Designing an antibody Fv against nitrogen regulatory protein P-II

The site on nitrogen regulatory protein P-II from Bacteroidota posed a mixed chemical problem. Its helices presented valines and a phenylalanine beside several glutamates, so a binder had to cover nonpolar surface without stranding nearby charges. All structures and outcomes described here were computational predictions, untested by experiment.

Target sequence: MKLLIVTAIAECRNVVGVVFERRGIRKYSIVPISGVSLEETRQLTDNWFGGPSGVDRFESVMLFCFTEEGIADAVLSELEHFNQEEKPDFPVRGLVLPVERSI

Starting Fv: VH: QVQLQESGPGLVKPSETLSLTCSVSGGYVLFGDLTWIRQPPGKGLEWVGYIDLLGRTNYNPSLKSRITISVAPSKNHFSLELTSMTAADTAVYYCARIRVTRGNAFAYWGQGTLVTVSS VL: DIVMTQSPVSLPVTPGEPASISCNSSQSLLDSKGKNYLDWYLQKPGQSPKLMIYLASNRYFGVPDRFSGSGSGTDFTLKISRVEAEDVGVYYCMQRLQPPYTFGPGTRVDIK

Folding the sequences together gives this model.
């Protein structure tokens, strides 16, 4: 059993949900989070996005579920393809962890 | 690369139903709102309506009861049906999908297909 | 419905010179979060529309930096700092604050 964790900006929440669901994941959790980046990022020559503190802060989400390795790998592969084709300013990130013990 | 392509008949008789399909490649139909836009020859653009990833629809009130937009996720397609066609419906029909990471703007367009309503 | 207007209707230009297109909406396109739901499209002859500017001022991927969008509320402007031959076509503004989404009537940019 694996723990699949995905983080994304809030605008991509439904994309991640769609990928989970089409891969057969029927139960997953969504947690609102705040993304923080201390690196300066330029998207267009004159387009700057900054919060009151001058750091890039974005509403983000974490989605997670318990699933088998094959499904988790398929989800990561599809989300990597999404990043390559749709090129979000903040890529969707995912990781897979082994579950040592559970109740 | 995300690509959209319309298909369907170029000629429709008055009072018949137009049925168009948009195929998506290089991306997935449920990654953004799926939209139809039309352009009568020599005229401007008119938004027809959309279907979102939850299957909720929003249609231009000027066409409201005549429109059905649907999605076939397993085929990566979505469709437009427009009933009771008249000469006023002669137009180039475009499919489009928003790009979520670019402000939900219509970033992906098909090449367009001309539909003529002949009496 | 939000009515969109554009001026001028036709804009003959000389390559290398600036161009400016105005777009007005019948009601504010500014949402509660401070975003202006106004996009600009270019339709070259025989082609589908292409996204140029989104949310009033953001250049879409691949759009040259000679294009800039500005404005807020009901008044918006698209500027081309130095027009090139490839910029010929019809420019449409479009609101997507609320359905039905509506386009301006278009501004035809041609080389004179």
């Amino acid at each position: 059993m694996k723990l699949l964790i995905v983080t994304a900006i809030a605008e991509c929440r439904n994309v991640v949900g769609v990928v989970f669901e089409r891969r057969g994941i029927r139960k997953y959790s969504i947690v609102p989070i705040s993304g923080v980046s201390l690196e300066e990022t330029r998207q267009l020559t004159d387009n700057w996005f900054g919060g009151p503190s001058g750091v890039d802060r974005f509403e983000s989400v974490m989605l997670f579920c318990f699933t088998e390795e094959g499904i988790a790998d398929a989800v990561l592969s599809e989300l990597e393809h999404f990043n390559q084709e749709e090129k979000p300013d903040f890529p969707v990130r995912g990781l897979v962890l082994p579950v040592e013990r559970s109740i | 690369q995300v690509q959209l392509q319309e298909s369907g008949p170029g000629l429709v008789k008055p009072s018949e139903t137009l049925s168009l399909t948009c195929s998506v490649s290089g991306g997935y139909v449920l990654f953004g709102d799926l939209t139809w836009i039309r352009q009568p020859p020599g005229k401007g653009l008119e938004w027809v309506g959309y279907i979102d990833l939850l299957g909720r629809t929003n249609y231009n009130p000027s066409l409201k009861s005549r429109i059905t937009i649907s999605v076939a996720p397993s085929k990566n397609h979505f469709s437009l049906e427009l009933t009771s066609m008249t000469a006023a419906d002669t137009a180039v029909y475009y499919c489009a999908r928003i790009r979520v990471t670019r402000g939900n703007a219509f970033a992906y367009w098909g090449q367009g297909t001309l539909v003529t309503v002949s009496s | 419905d939000i009515v969109m207007t554009q001026s001028p209707v036709s804009l003959p230009v000389t390559p290398g010179e600036p161009a400016s297109i105005s777009c007005n909406s019948s009601q504010s396109l500014l949402d509660s979060k401070g975003k202006n739901y106004l996009d600009w499209y270019l339709q070259k002859p025989g082609q589908s529309p292409k996204l140029m500017i989104y949310l009033a001022s953001n250049r879409y991927f691949g759009v040259p930096d000679r294009f800039s969008g500005s404005g807020s509320g009901t008044d918006f402007t698209l500027k081309i700092s130095r027009v090139e031959a490839e910029d010929v076509g019809v420019y449409y503004c479009m609101q997507r604050l609320q359905p039905p989404y509506t386009f301006g009537p278009g501004t035809r940019v041609d080389i004179k």

Numbering ran sequentially along each chain, without an antibody numbering scheme. Initially, heavy-chain Tyr28, Leu30, Phe31 and Leu53 lay against the target helix spanning Asn14 to Arg22. Heavy-chain Arg97, Arg99, Arg102 and Tyr108 met the target between Glu86 and Asp89. This design was the first running best, and each candidate was made from the running best of the time.

Candidate 1. Following light-chain R59H, in CDR-L2, predicted binding was essentially unaltered. Neither arginine nor histidine kept a steady contact with the target, which probably explains the indifference. The mutation was not retained.

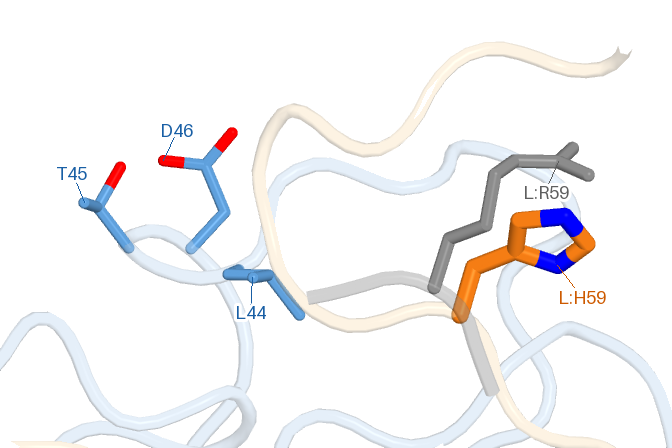
Light-chain R59H near target Leu44, Thr45 and Asp46, with the old side chain gray, the new one orange and target residues blue. The close-ups each come from a single predicted structure, whose polar contacts are dashed; only those that persist from model to model count as bonds in the text.

Candidate 2. Heavy-chain R97Y, in CDR-H3, was predicted to bind far more loosely than the running best and was discarded. Arg97 had formed a salt bridge with target Glu86, whereas the variant could not be placed reliably on the target. Neutral tyrosine could not replace the charge pairing, which suggested that this bridge anchored the complex.

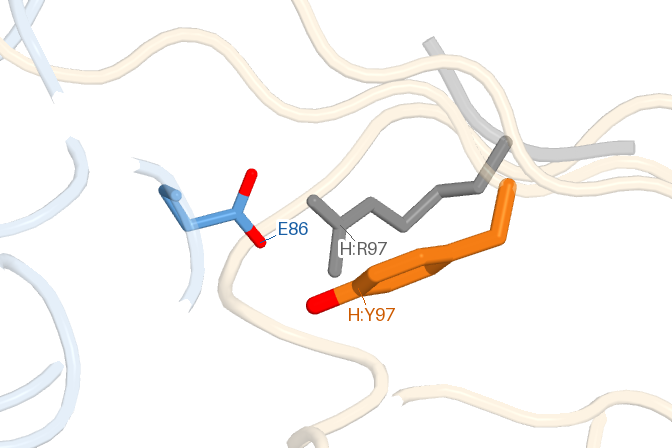
Heavy-chain R97Y laid onto the earlier pose, beside target Glu86.

Candidate 3. Heavy-chain L53Q, R102E and Y108R together brought a large computed loss and were rejected. Leu53 had rested on target Asn14, Arg102 had bonded to Asp89 and the Lys87 backbone, and Tyr108 had hydrogen-bonded to Glu86. No dependable binding arrangement remained. Placing glutamate near Asp89 may have caused repulsion, but the mutations could not be judged separately.

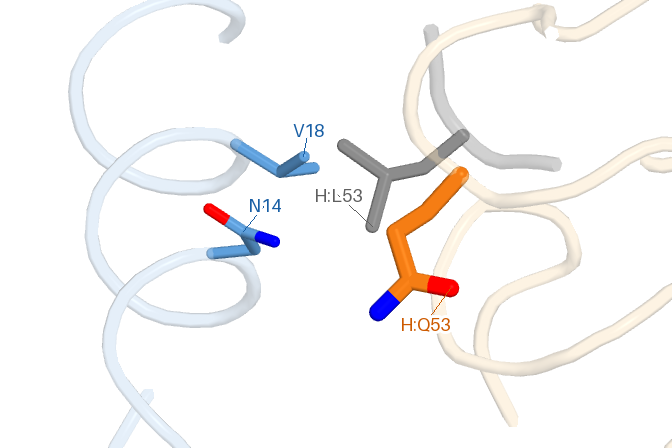
Heavy-chain L53Q laid onto the earlier pose, near target Asn14 and Val18.

Candidate 4. Heavy-chain F31L, in CDR-H1, was a severe regression in predicted binding and was dropped. Phe31 had nestled among target Val15, Val18, Val19 and Phe82; with leucine, the position of the Fv became uncertain. Leucine was still hydrophobic, so the site appeared to need the broad, flat face of a ring.

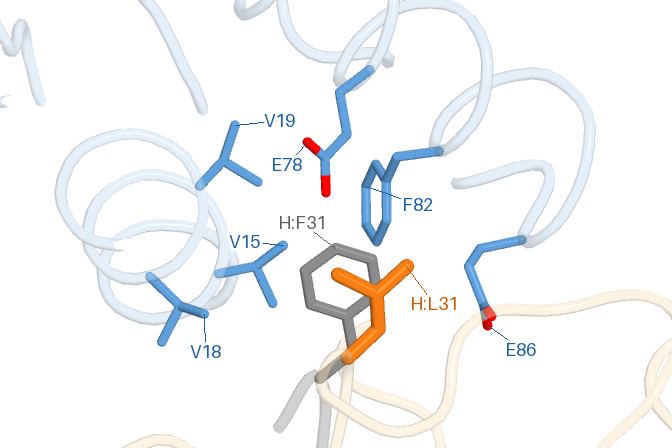
Heavy-chain F31L amid target Val15, Val18, Val19 and Phe82.

Candidate 5. Heavy-chain F31W was predicted to enhance affinity and became the running best. The pose shifted, and tryptophan kept target Val15 and Phe82 while exchanging Val18 and Val19 for Glu78, His81 and Glu86. It also hydrogen-bonded to Glu78, and the heavy-chain Gly26 backbone reached target His81. An aromatic ring bearing a hydrogen-bond donor seemed well suited to this boundary between nonpolar and acidic surface.

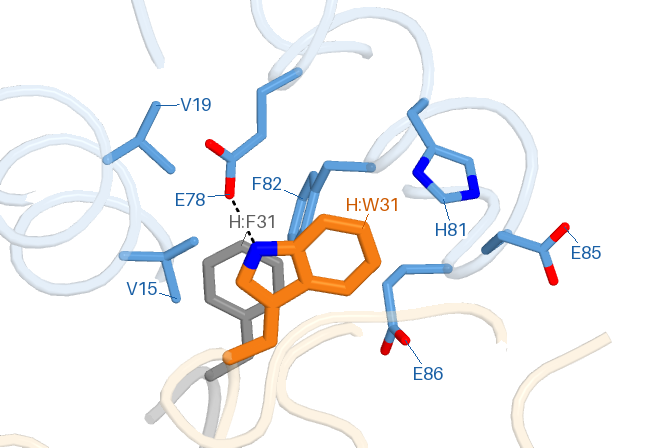
Heavy-chain F31W with target Val15, Glu78, His81, Phe82 and Glu86.

Candidate 6. With heavy-chain G26D, L53V and T101E, the modelled Fv bound more loosely, and the set was abandoned. In a shifted pose, Asp26 lacked the bond to target His81, while Val53 touched Asn14 and Val18. Thr101 had contacted target Phe82, Glu86 and Pro88; its replacement made new hydrogen bonds but lay close to negatively charged Asp89. Heavy-chain Trp31 also lost its bond to target Glu78. Adding acids to an acidic site was a plausible cause, although no mutation was isolated.

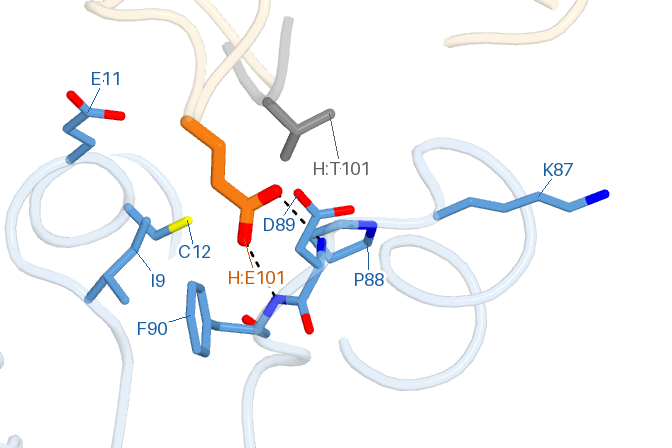
Heavy-chain T101E among target Ile9, Glu11, Pro88, Asp89 and Phe90.

Candidate 7. Following heavy-chain Y108E, in CDR-H3, predicted binding was reduced, and tyrosine was kept. Its ring had leaned on target Glu86 while donating a hydrogen bond. Glutamate made no lasting contact, and the pose moved. A carboxylate could supply neither ring nor donor, and was probably repelled by Glu86.

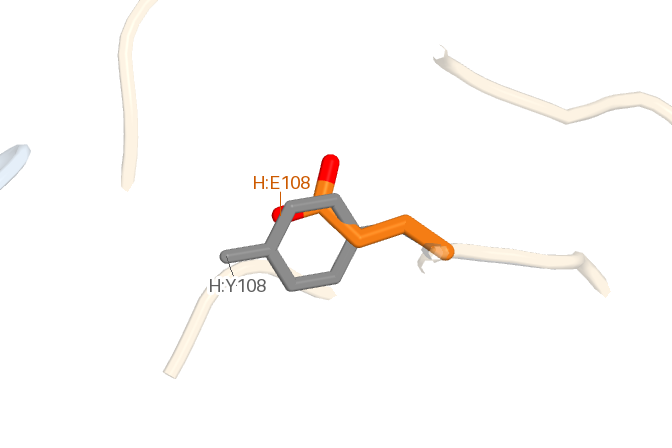
Heavy-chain Y108E, with the old binder laid onto the new pose and no target residue close enough to draw.

Candidate 8. Heavy-chain R99S, in CDR-H3, was expected to bind more tightly and became the running best, carrying Trp31 with it. Arg99 had hydrogen-bonded to the backbone of target Glu85 and Glu86 without forming a salt bridge. Serine hydrogen-bonded to Glu86, and heavy-chain Val2 and Trp31 settled against target Glu85, although some other contacts lapsed. A compact hydroxyl apparently fitted better than a long cation, even beside acids.

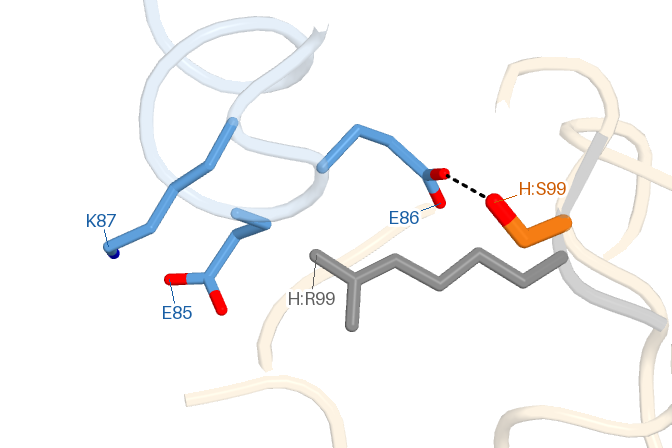
Heavy-chain R99S beside target Glu85, Glu86 and Lys87.

Candidate 9. The computed consequence of heavy-chain Y28S, in CDR-H1, was a loss, so it was set aside. Tyrosine had covered target Val18 and Arg22, whereas serine only grazed Glu78. Heavy-chain Leu30 picked up target Arg22, but this apparently did not compensate for the missing ring.

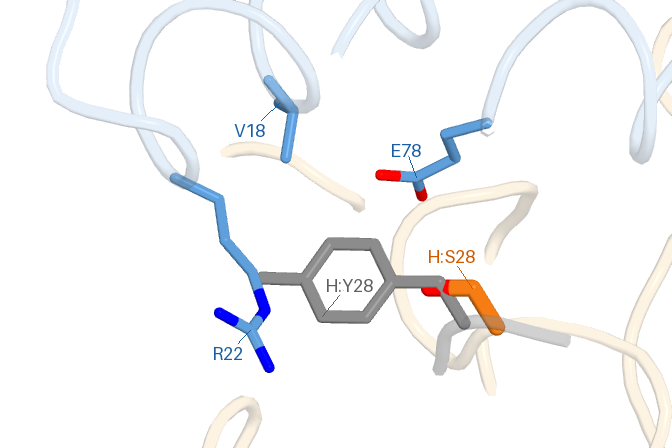
Heavy-chain Y28S with target Val18, Arg22 and Glu78.

Candidate 10. Heavy-chain I98V, in CDR-H3, represented no appreciable change in predicted binding and was not adopted. Neither side chain engaged the target consistently, so removing a methylene group presumably cost little.

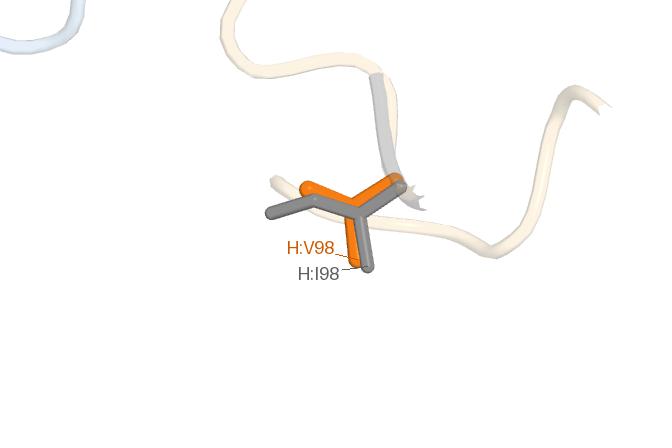
Heavy-chain I98V, with no target residue close enough to draw.

Candidate 11. Heavy-chain W31H, L54F and I98H were together predicted to enhance affinity, and all entered the running best. His31 retained tryptophan's packing against target Phe82 and bond to Glu78, gave up His81, and added a hydrogen bond to Glu85. In CDR-H2, Phe54 covered target Asn14 and Val18, where leucine had only brushed Asn14. His98, replacing an unengaged isoleucine, lightly touched Glu86.

Elsewhere, heavy-chain Tyr28 hydrogen-bonded to target Arg22 and Glu85, and heavy-chain Arg97 gained a salt bridge with Glu85. Backbone bonds from heavy-chain Gln1, Val2 and Gly26 disappeared. Better polar pairing and wider helix coverage may both have helped, but no single mutation could be credited.

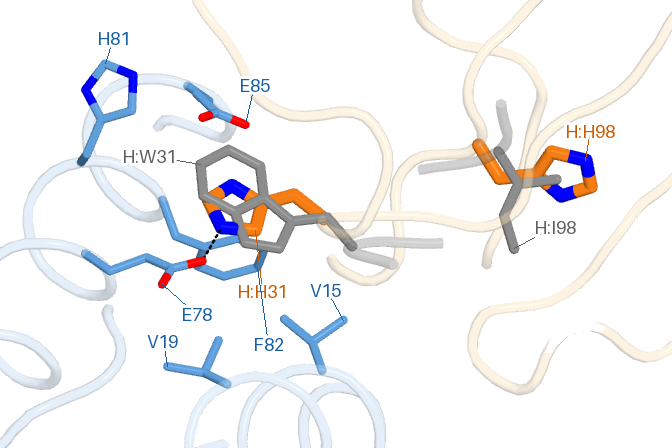
Heavy-chain W31H and I98H, with target Val15, Glu78, Phe82 and Glu85.

Candidate 12. With heavy-chain H98K, the Fv was modelled as binding more loosely, and histidine stayed. The faint contact with target Glu86 vanished, and lysine found no steady partner despite the nearby acids. So small a difference in contacts did not explain the result.

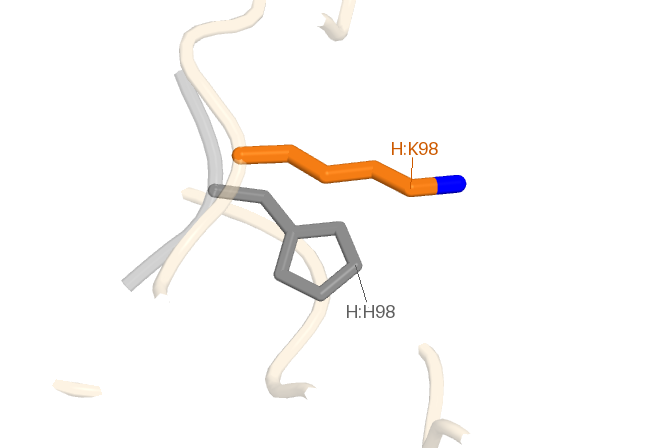
Heavy-chain H98K, with no target residue close enough to draw.

Candidate 13. Following heavy-chain R102K, in CDR-H3, predicted binding was about the same, and arginine was retained. Lysine preserved the hydrogen bond to the target Lys87 backbone and added one to the Glu86 backbone. Light-chain Lys33 also formed a salt bridge with target Glu59. The extra contacts brought no clear benefit, and either basic residue seemed adequate.

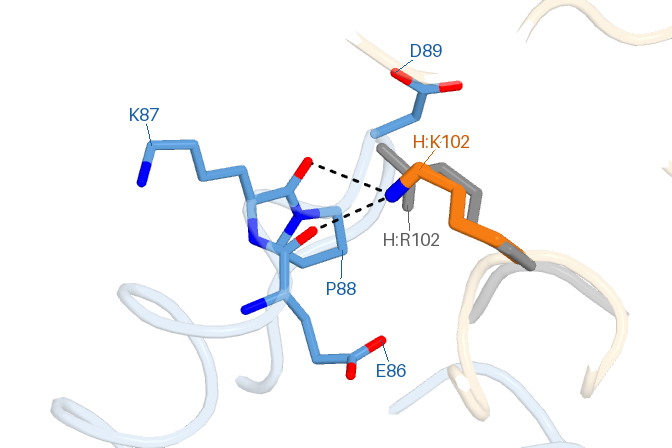
Heavy-chain R102K along target Glu86, Lys87, Pro88 and Asp89.

Candidate 14. Heavy-chain R97D was predicted to bind far more loosely and was rejected. Arg97 had bridged target Glu85 and Glu86, and the aspartate variant found no convincing placement. Charge reversal probably turned attraction into repulsion, although the tyrosine result suggested that losing arginine was damaging enough.

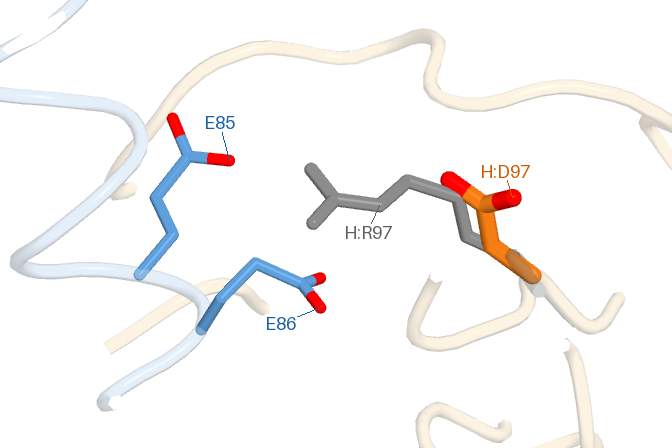
Heavy-chain R97D laid onto the earlier pose, facing target Glu85 and Glu86.

Candidate 15. Heavy-chain G27F, in CDR-H1, produced a large computed loss and was not kept. Phenylalanine pressed against target Glu85, which glycine had scarcely touched. Heavy-chain Val100 gained contacts, but Val2 and Arg97 lost their hold on target Glu85, and Tyr28 lost its hydrogen bond to target Arg22. The ring may have crowded these neighbours or disturbed a loop shape that depended on glycine.

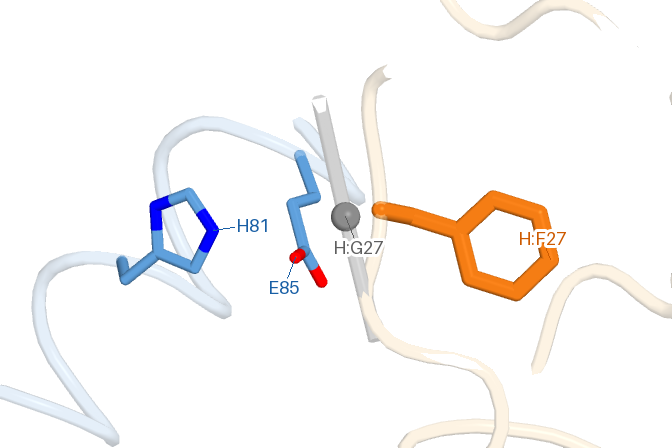
Heavy-chain G27F beside target His81 and Glu85.

Candidate 11 was therefore the best design overall, with a confidently modelled interface and far better predicted binding than the start. Its net mutations were heavy-chain F31H, L54F, I98H and R99S.

Final Fv: VH: QVQLQESGPGLVKPSETLSLTCSVSGGYVLHGDLTWIRQPPGKGLEWVGYIDLFGRTNYNPSLKSRITISVAPSKNHFSLELTSMTAADTAVYYCARHSVTRGNAFAYWGQGTLVTVSS VL: DIVMTQSPVSLPVTPGEPASISCNSSQSLLDSKGKNYLDWYLQKPGQSPKLMIYLASNRYFGVPDRFSGSGSGTDFTLKISRVEAEDVGVYYCMQRLQPPYTFGPGTRVDIK

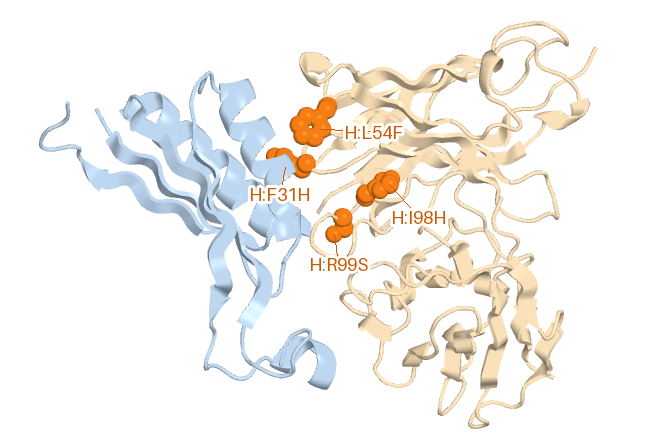
The final complex, with the target pale blue, the binder pale orange and side chains that differ from the start as orange spheres.

The predictions favored a binder that surrounded target Glu85 and Glu86 with well-placed partners: heavy-chain arginine at 97, a small hydroxyl at 99 and tyrosine at 108. Heavy-chain position 31 called for an aromatic hydrogen-bond donor, tryptophan or histidine, against target Glu78 and Phe82. The other helix was best served by heavy-chain Tyr28 against target Arg22, with Leu30, Leu53 and Phe54 covering Asn14, Val15 and Val18, although Phe54 was never tested alone. Either arginine or lysine at heavy-chain 102 satisfied the target Lys87 backbone.

The predictions disfavored acids facing the target's acidic stretch, replacement of heavy-chain Arg97, loss of the rings at 28, 31 or 108, and bulk at Gly27. Positive charge was no general remedy, as heavy-chain Arg99 and Lys98 showed; it appeared most useful where it actually paired with a target carboxylate.